User: The target is a TnsA endonuclease N-terminal domain-containing protein from a Gammaproteobacteria bacterium: MASKFHQSFFHPNNPKKYVGKGSIKMRSSWETTFAMFCDNDPNVLEWASESIRIPYFNPLTRKKTTYVPDFLVRYKDARGKEVVELVEIKPYKQSVFEGRQNQKQKEVVAVNHAKWKAAQMFCKAKGIQFRVVTEKELYRK
The starting minibinder is: EEEEEDETERERRAREREEKRMMLAAAAHHYYRTHGPNSKEELIQYQLQVYGLFGEKDLKEIEKELRKLDKKELERKMRRYFRKQFRKLDREQ

Modelled complex:
Amino acid sequence: MASKFHQSFFHPNNPKKYVGKGSIKMRSSWETTFAMFCDNDPNVLEWASESIRIPYFNPLTRKKTTYVPDFLVRYKDARGKEVVELVEIKPYKQSVFEGRQNQKQKEVVAVNHAKWKAAQMFCKAKGIQFRVVTEKELYRK
Amino acid sequence: EEEEEDETERERRAREREEKRMMLAAAAHHYYRTHGPNSKEELIQYQLQVYGLFGEKDLKEIEKELRKLDKKELERKMRRYFRKQFRKLDREQ
């Protein structure tokens, strides 16, 4: 069973699967949930939290900075194939331009798109997959 | 009694709903990415973990009921659970 020390630190039941460095800090309940399933799922072979730093250009500040995606996971997929995936977990409304969005909401989406474009390029160069996980996962069959 | 909710209380509930939606999304991602080839026992343990996260009671009794189901029935039950929980959170929006 995964650790109950949310908010600040996550303590895995299977620490050998964790390949990140140092303590494991969680910044949200859904990140803790994702980590709990990585730790417990026998099809997850290795995982790390906030392990990859990716440079990108922030279109609002007009400065180069870094993006740290939520998780890096090596796992066996539903067909038994080994996959390495860089994962960002984000509410859908912060991932697309749509509907009635005020200026601040549009700015959040614009920054996210800049981050994810850089992450897609990084992942392509490394031969790994990049995925943004939203609540749309709940509609899969 | 519930004439009008406190604005702070409404904001708190909205944050809690968003958190639960994203917890469901994280759980569903793992389920649909990794659990397809799992054994019946692995599916039961996964489903109990999800139920515990969302506050279901009497997990030992639920486990007994899950053990009566075949693998396809377990998968169908888990999909229905995700949809049910999401609809509940969506309606409270």
Where do they meet?

Model: The binder's first helix lies across target Trp30, Phe34 and Phe37, with polar residues around them. Its second helix also covers target Phe37, and its fourth meets target Leu138. Every structure and outcome here is computed, with none measured.

User: Each mutant builds on the best so far, the working design. What about binder Glu19 to His with Tyr32 to Glu?

Model: The calculation strongly disfavors it. The original side chains rest on target Trp30 and Arg140, respectively. The mutant has no reliable placement, and neither replacement can be blamed separately.

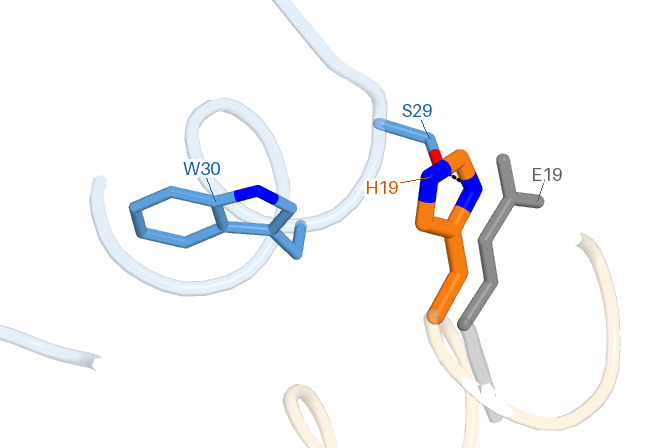
Glu19 to His near target Ser29 and Trp30, with the old side chain gray, the new orange and target residues blue. In every panel, a dashed line is a polar contact in that particular model; the discussion ignores those that don't recur across predictions.

User: Leu24 to Gln with His35 to Asn?

Model: The modelled interaction gets much weaker, with no dependable pose. Binder Leu24 originally touches target Leu138, and His35 hydrogen-bonds to target Asp41. Making a hydrophobic contact polar may contribute.

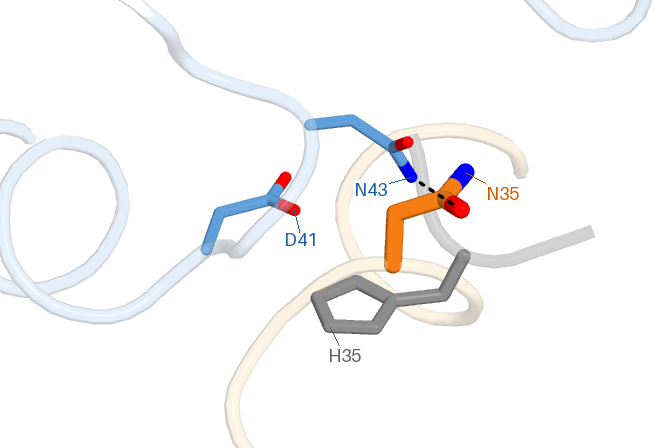
His35 to Asn near target Asp41 and Asn43.

User: Tyr32 to Arg?

Model: This mutant is disfavored. Arginine keeps the contact with target Arg140 and adds backbone hydrogen bonds and a salt bridge to target Glu137. However, binder His35 loses target Asp41, which may offset those gains.

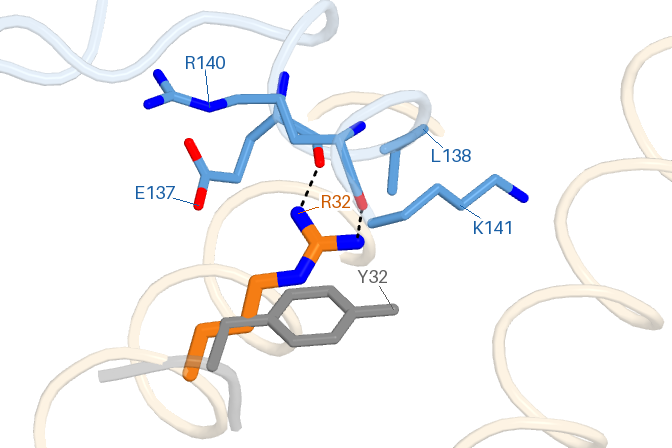
Tyr32 to Arg near target Glu137 and Arg140.

User: His29 to Ser?

Model: The calculation favors it, and it becomes the working design. Serine gives up target Phe34, Glu85 and Arg131, keeping Val133 and adding Glu137. Binder His30 takes over from His35 in bonding to target Asp41, so a smaller side chain may let the helix settle differently.

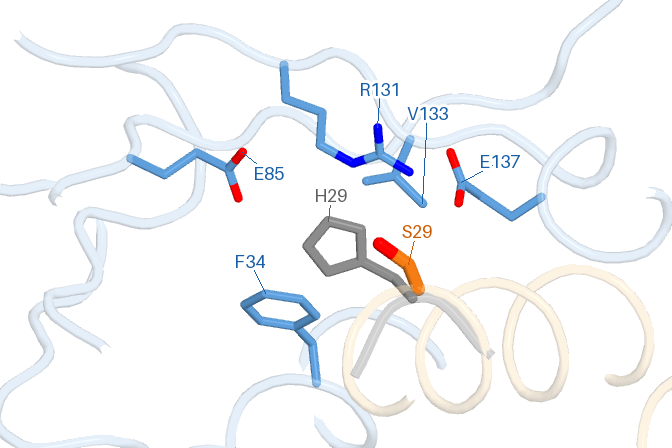
His29 to Ser near target Phe34, Glu85, Arg131, Val133 and Glu137.

User: Ala25 to Ser with Arg33 to Glu?

Model: This pair is heavily disfavored and cannot be placed reliably. In the working design, Ala25 touches target Glu135 and Arg33 forms a salt bridge with target Glu85. Reversing that charge could cause repulsion.

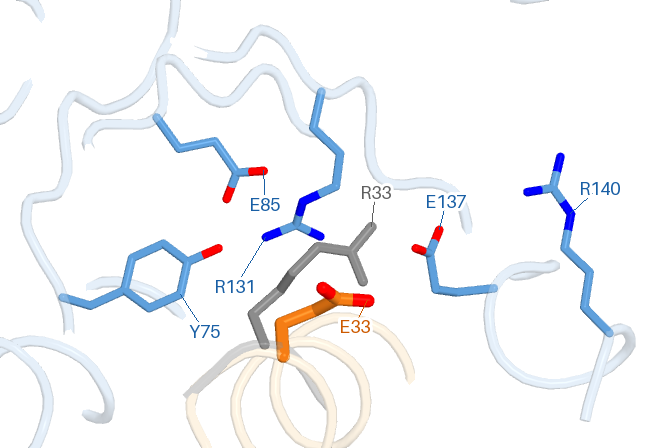
Arg33 to Glu near target Tyr75, Glu85 and Arg131.

User: Gly36 to Ala, Pro37 to Val and Phe86 to Leu?

Model: The modelled interaction gets stronger, and all three are kept. Binder Ala36 sits against target Ala78, Val37 adds target Asn43, and Leu86 retains target Leu138 and Tyr139 while leaving Glu135. The first helix's end may fit more snugly, though no replacement is tested alone.

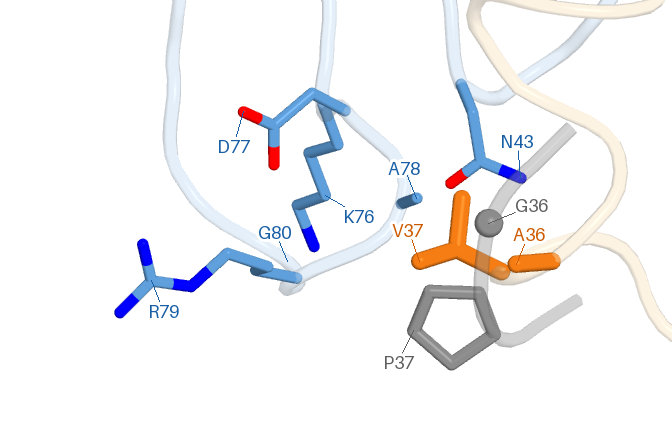
Gly36 to Ala and Pro37 to Val near target Asn43 and Ala78.

User: Glu16 to Tyr with Arg33 to Glu?

Model: Here the modelled interaction weakens. Binder position 16 has little contact either way. Glu33 gains a salt bridge to target Arg140 but sits near target Glu85 and Glu137, whose negative charges probably oppose it.

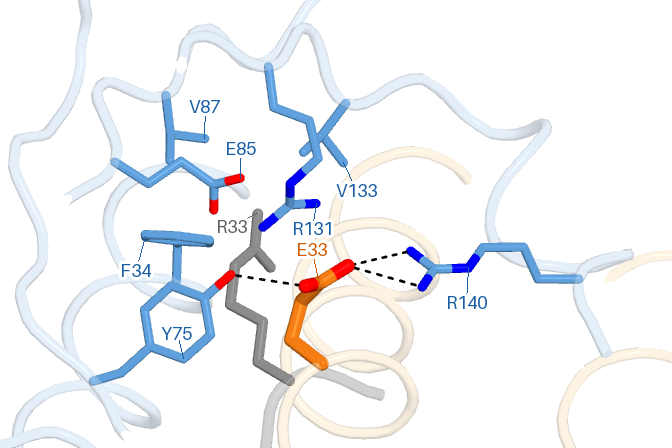
Arg33 to Glu near target Tyr75, Glu85 and Arg140.

User: Val37 to Lys, Glu42 to Pro and Arg83 to Val?

Model: The calculation disfavors this by a wide margin. Binder position 37 loses target Asn43 and Ala78, position 42 loses target Pro42, and position 83 stays peripheral. Proline might also disturb the second helix.

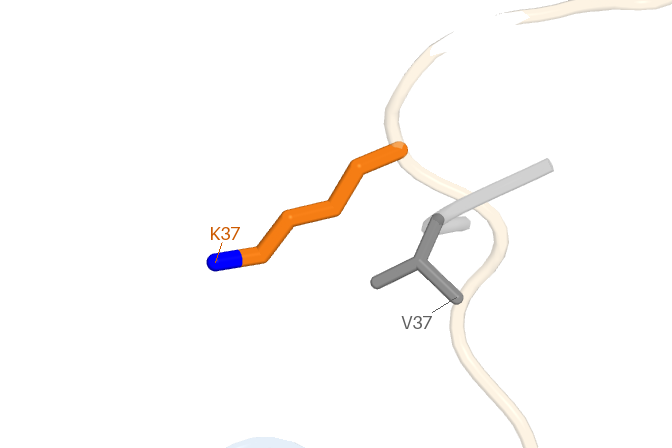
Val37 to Lys, with the old binder overlaid on the new pose and no target residue near enough to draw.

User: Arg21 to Lys with Leu86 to Thr?

Model: The prediction hardly moves, so the working design stays. Binder Lys21 keeps target Glu135 and adds Leu138 and a hydrogen bond to Tyr139, without evident benefit. Threonine preserves leucine's partners.

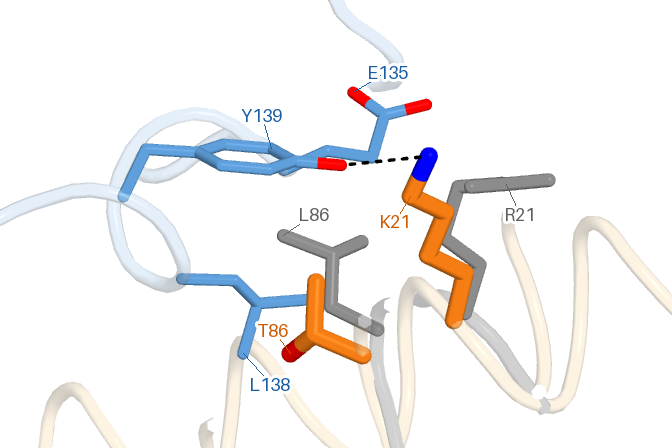
Arg21 to Lys and Leu86 to Thr near target Glu135, Leu138 and Tyr139.

User: Met23 to Asn with Gln49 to Thr?

Model: The modelled interaction becomes far weaker. Yet binder Asn23 still touches target Trp30 and gains hydrogen bonds to target Ser29 and Thr33, while Thr49 keeps target Phe37 and adds Met36. These contacts do not explain the drop.

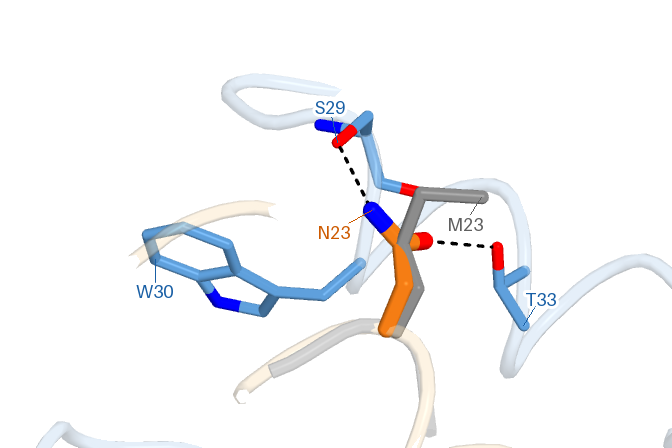
Met23 to Asn near target Ser29, Trp30 and Thr33.

User: Tyr32 to Arg with Tyr46 to Phe?

Model: This pair is favored and carried forward. Binder Arg32 again bridges to target Glu137, Phe46 stays on target Phe37, and Gln49 gains a hydrogen bond to target Asn40. Since arginine alone is disfavored in the starting design, the difference may lie in Phe46 or the replacements already adopted.

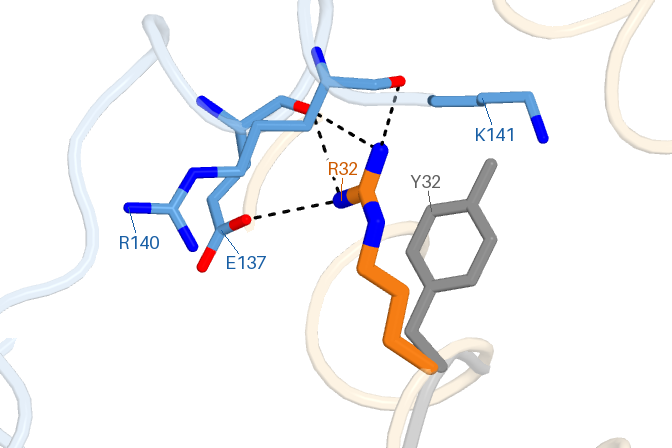
Tyr32 to Arg near target Glu137, Arg140 and Lys141.

User: Arg21 to Glu with Arg32 to Gln?

Model: The calculation is indifferent, and neither is kept. Binder Glu21 approaches the like-charged target Glu135, while Gln32 trades target Glu137 and Arg140 for a hydrogen bond to target Arg131. The salt bridge therefore seems dispensable.

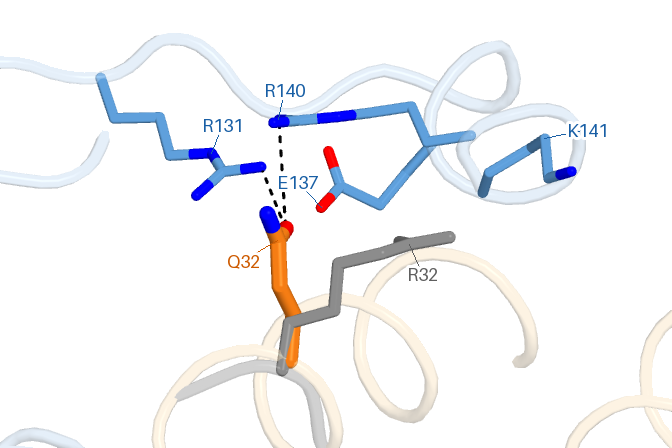
Arg32 to Gln near target Arg131, Glu137 and Arg140.

User: Arg21 to Met with Asn38 to Met?

Model: The modelled interaction strengthens, and both join the working design. Binder Met21 lies against target Glu135 and Leu138, which arginine only grazes, while position 38 loses its hydrogen bond to target Asp41. Added nonpolar packing is a plausible reason, though the two effects are not separated.

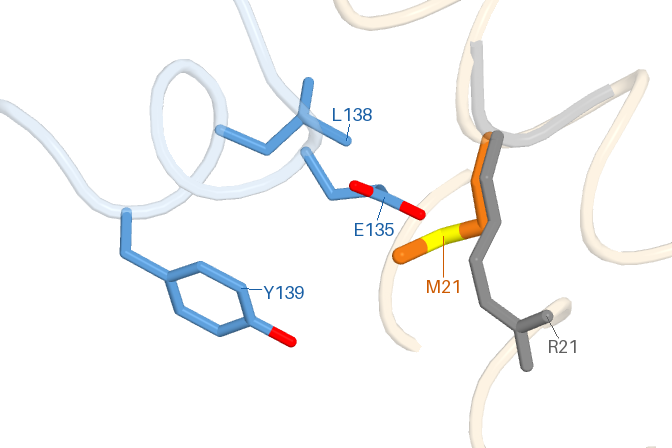
Arg21 to Met near target Glu135, Leu138 and Tyr139.

User: Met23 to Lys with Ala28 to Val?

Model: The outcome is essentially unchanged, so both are set aside. Lysine's long chain may mimic methionine against target Ser29 and Trp30. Valine meets target Glu137 and Leu138 more fully than alanine, but binder Ala26 loses target Thr33.

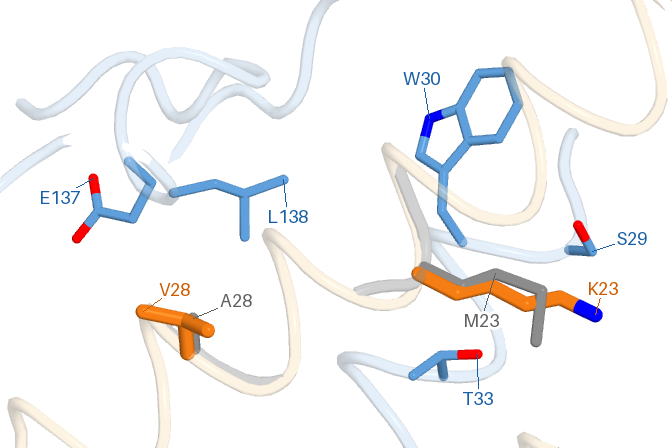
Met23 to Lys and Ala28 to Val near target Ser29, Trp30, Glu137 and Leu138.

User: Glu1 to Gln with Glu19 to Asp?

Model: It is neither favored nor disfavored, and the working design stands. Binder position 1 has no lasting contact, and either acid at 19 only brushes target Ser29 and Trp30.

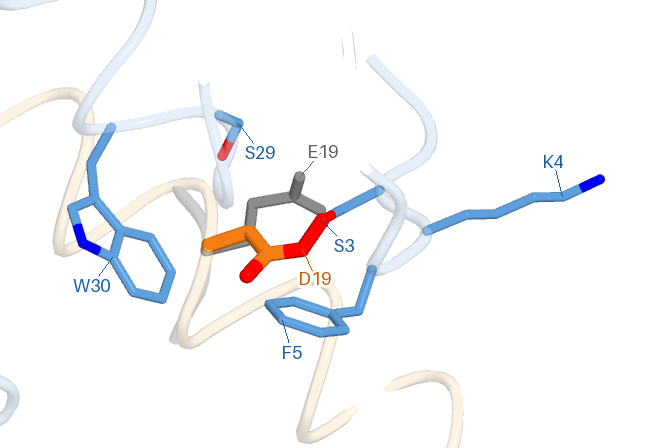
Glu19 to Asp near target Lys4, Ser29 and Trp30.

User: And Glu19 to Asp alone?

Model: Again the prediction is level, and glutamate stays. Shortening the side chain keeps its charge and its marginal contact with target Ser29 and Trp30.

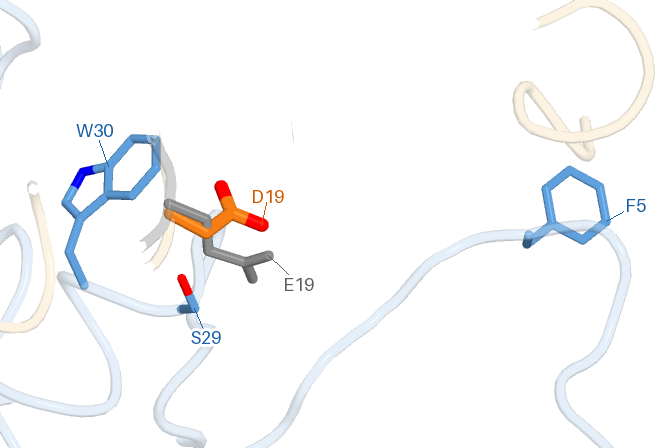
Glu19 to Asp near target Phe5, Ser29 and Trp30.

User: Glu18 to Met with Gln85 to Ile?

Model: The modelled interaction holds steady, and neither is adopted. Binder position 18 gives up target Pro91 and a salt bridge to target Lys93, but replaces a charge clash at target Glu135 with packing, perhaps an even trade. Binder position 85 remains out of contact.

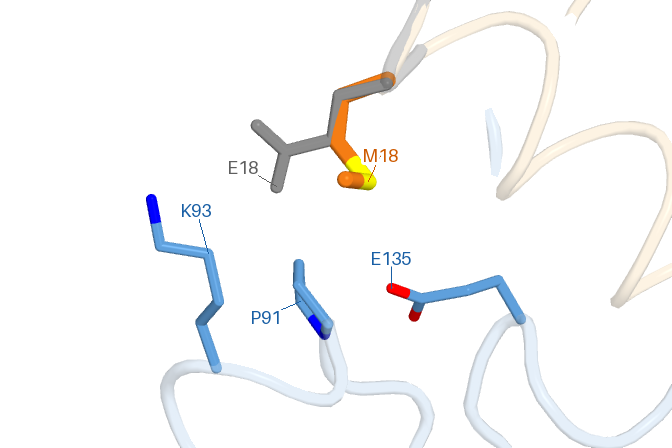
Glu18 to Met near target Pro91, Lys93 and Glu135.

User: Which design is best overall, and what does this target want?

Model: The best carries Met21, Ser29, Arg32, Ala36, Val37, Met38, Phe46 and Leu86. The calculation strongly favors it over the start and places it confidently: EEEEEDETERERRAREREEKMMMLAAAASHYRRTHAVMSKEELIQFQLQVYGLFGEKDLKEIEKELRKLDKKELERKMRRYFRKQLRKLDREQ

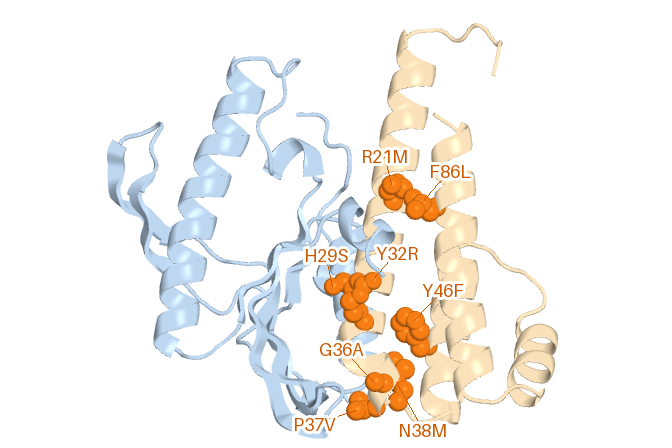
The final complex, with the target pale blue, the binder pale orange and changed side chains as orange spheres.

The predictions favor a largely nonpolar core: binder Met22 and Met23 on target Trp30; binder Ala27, Phe46, Val50 and Leu53 around target Phe37; and binder Met21, Leu24 and Leu86 on target Leu138. Several of these are never varied, so their support comes from contacts alone.

Around that core, they favor a small serine at binder 29, the only gain traced to a single replacement, and compact nonpolar residues at 36 and 37. Binder His30 and Thr34 supply hydrogen bonds to target Asp41, and positive Arg33 pairs with target Glu85. Binder position 32 accepts arginine or glutamine, depending on context.

The predictions argue against glutamate at binder 33. With less certainty, since each appears in just one combined mutant, they also discourage asparagine at 23, glutamine at 24, glutamate at 32, lysine at 37 and proline at 42.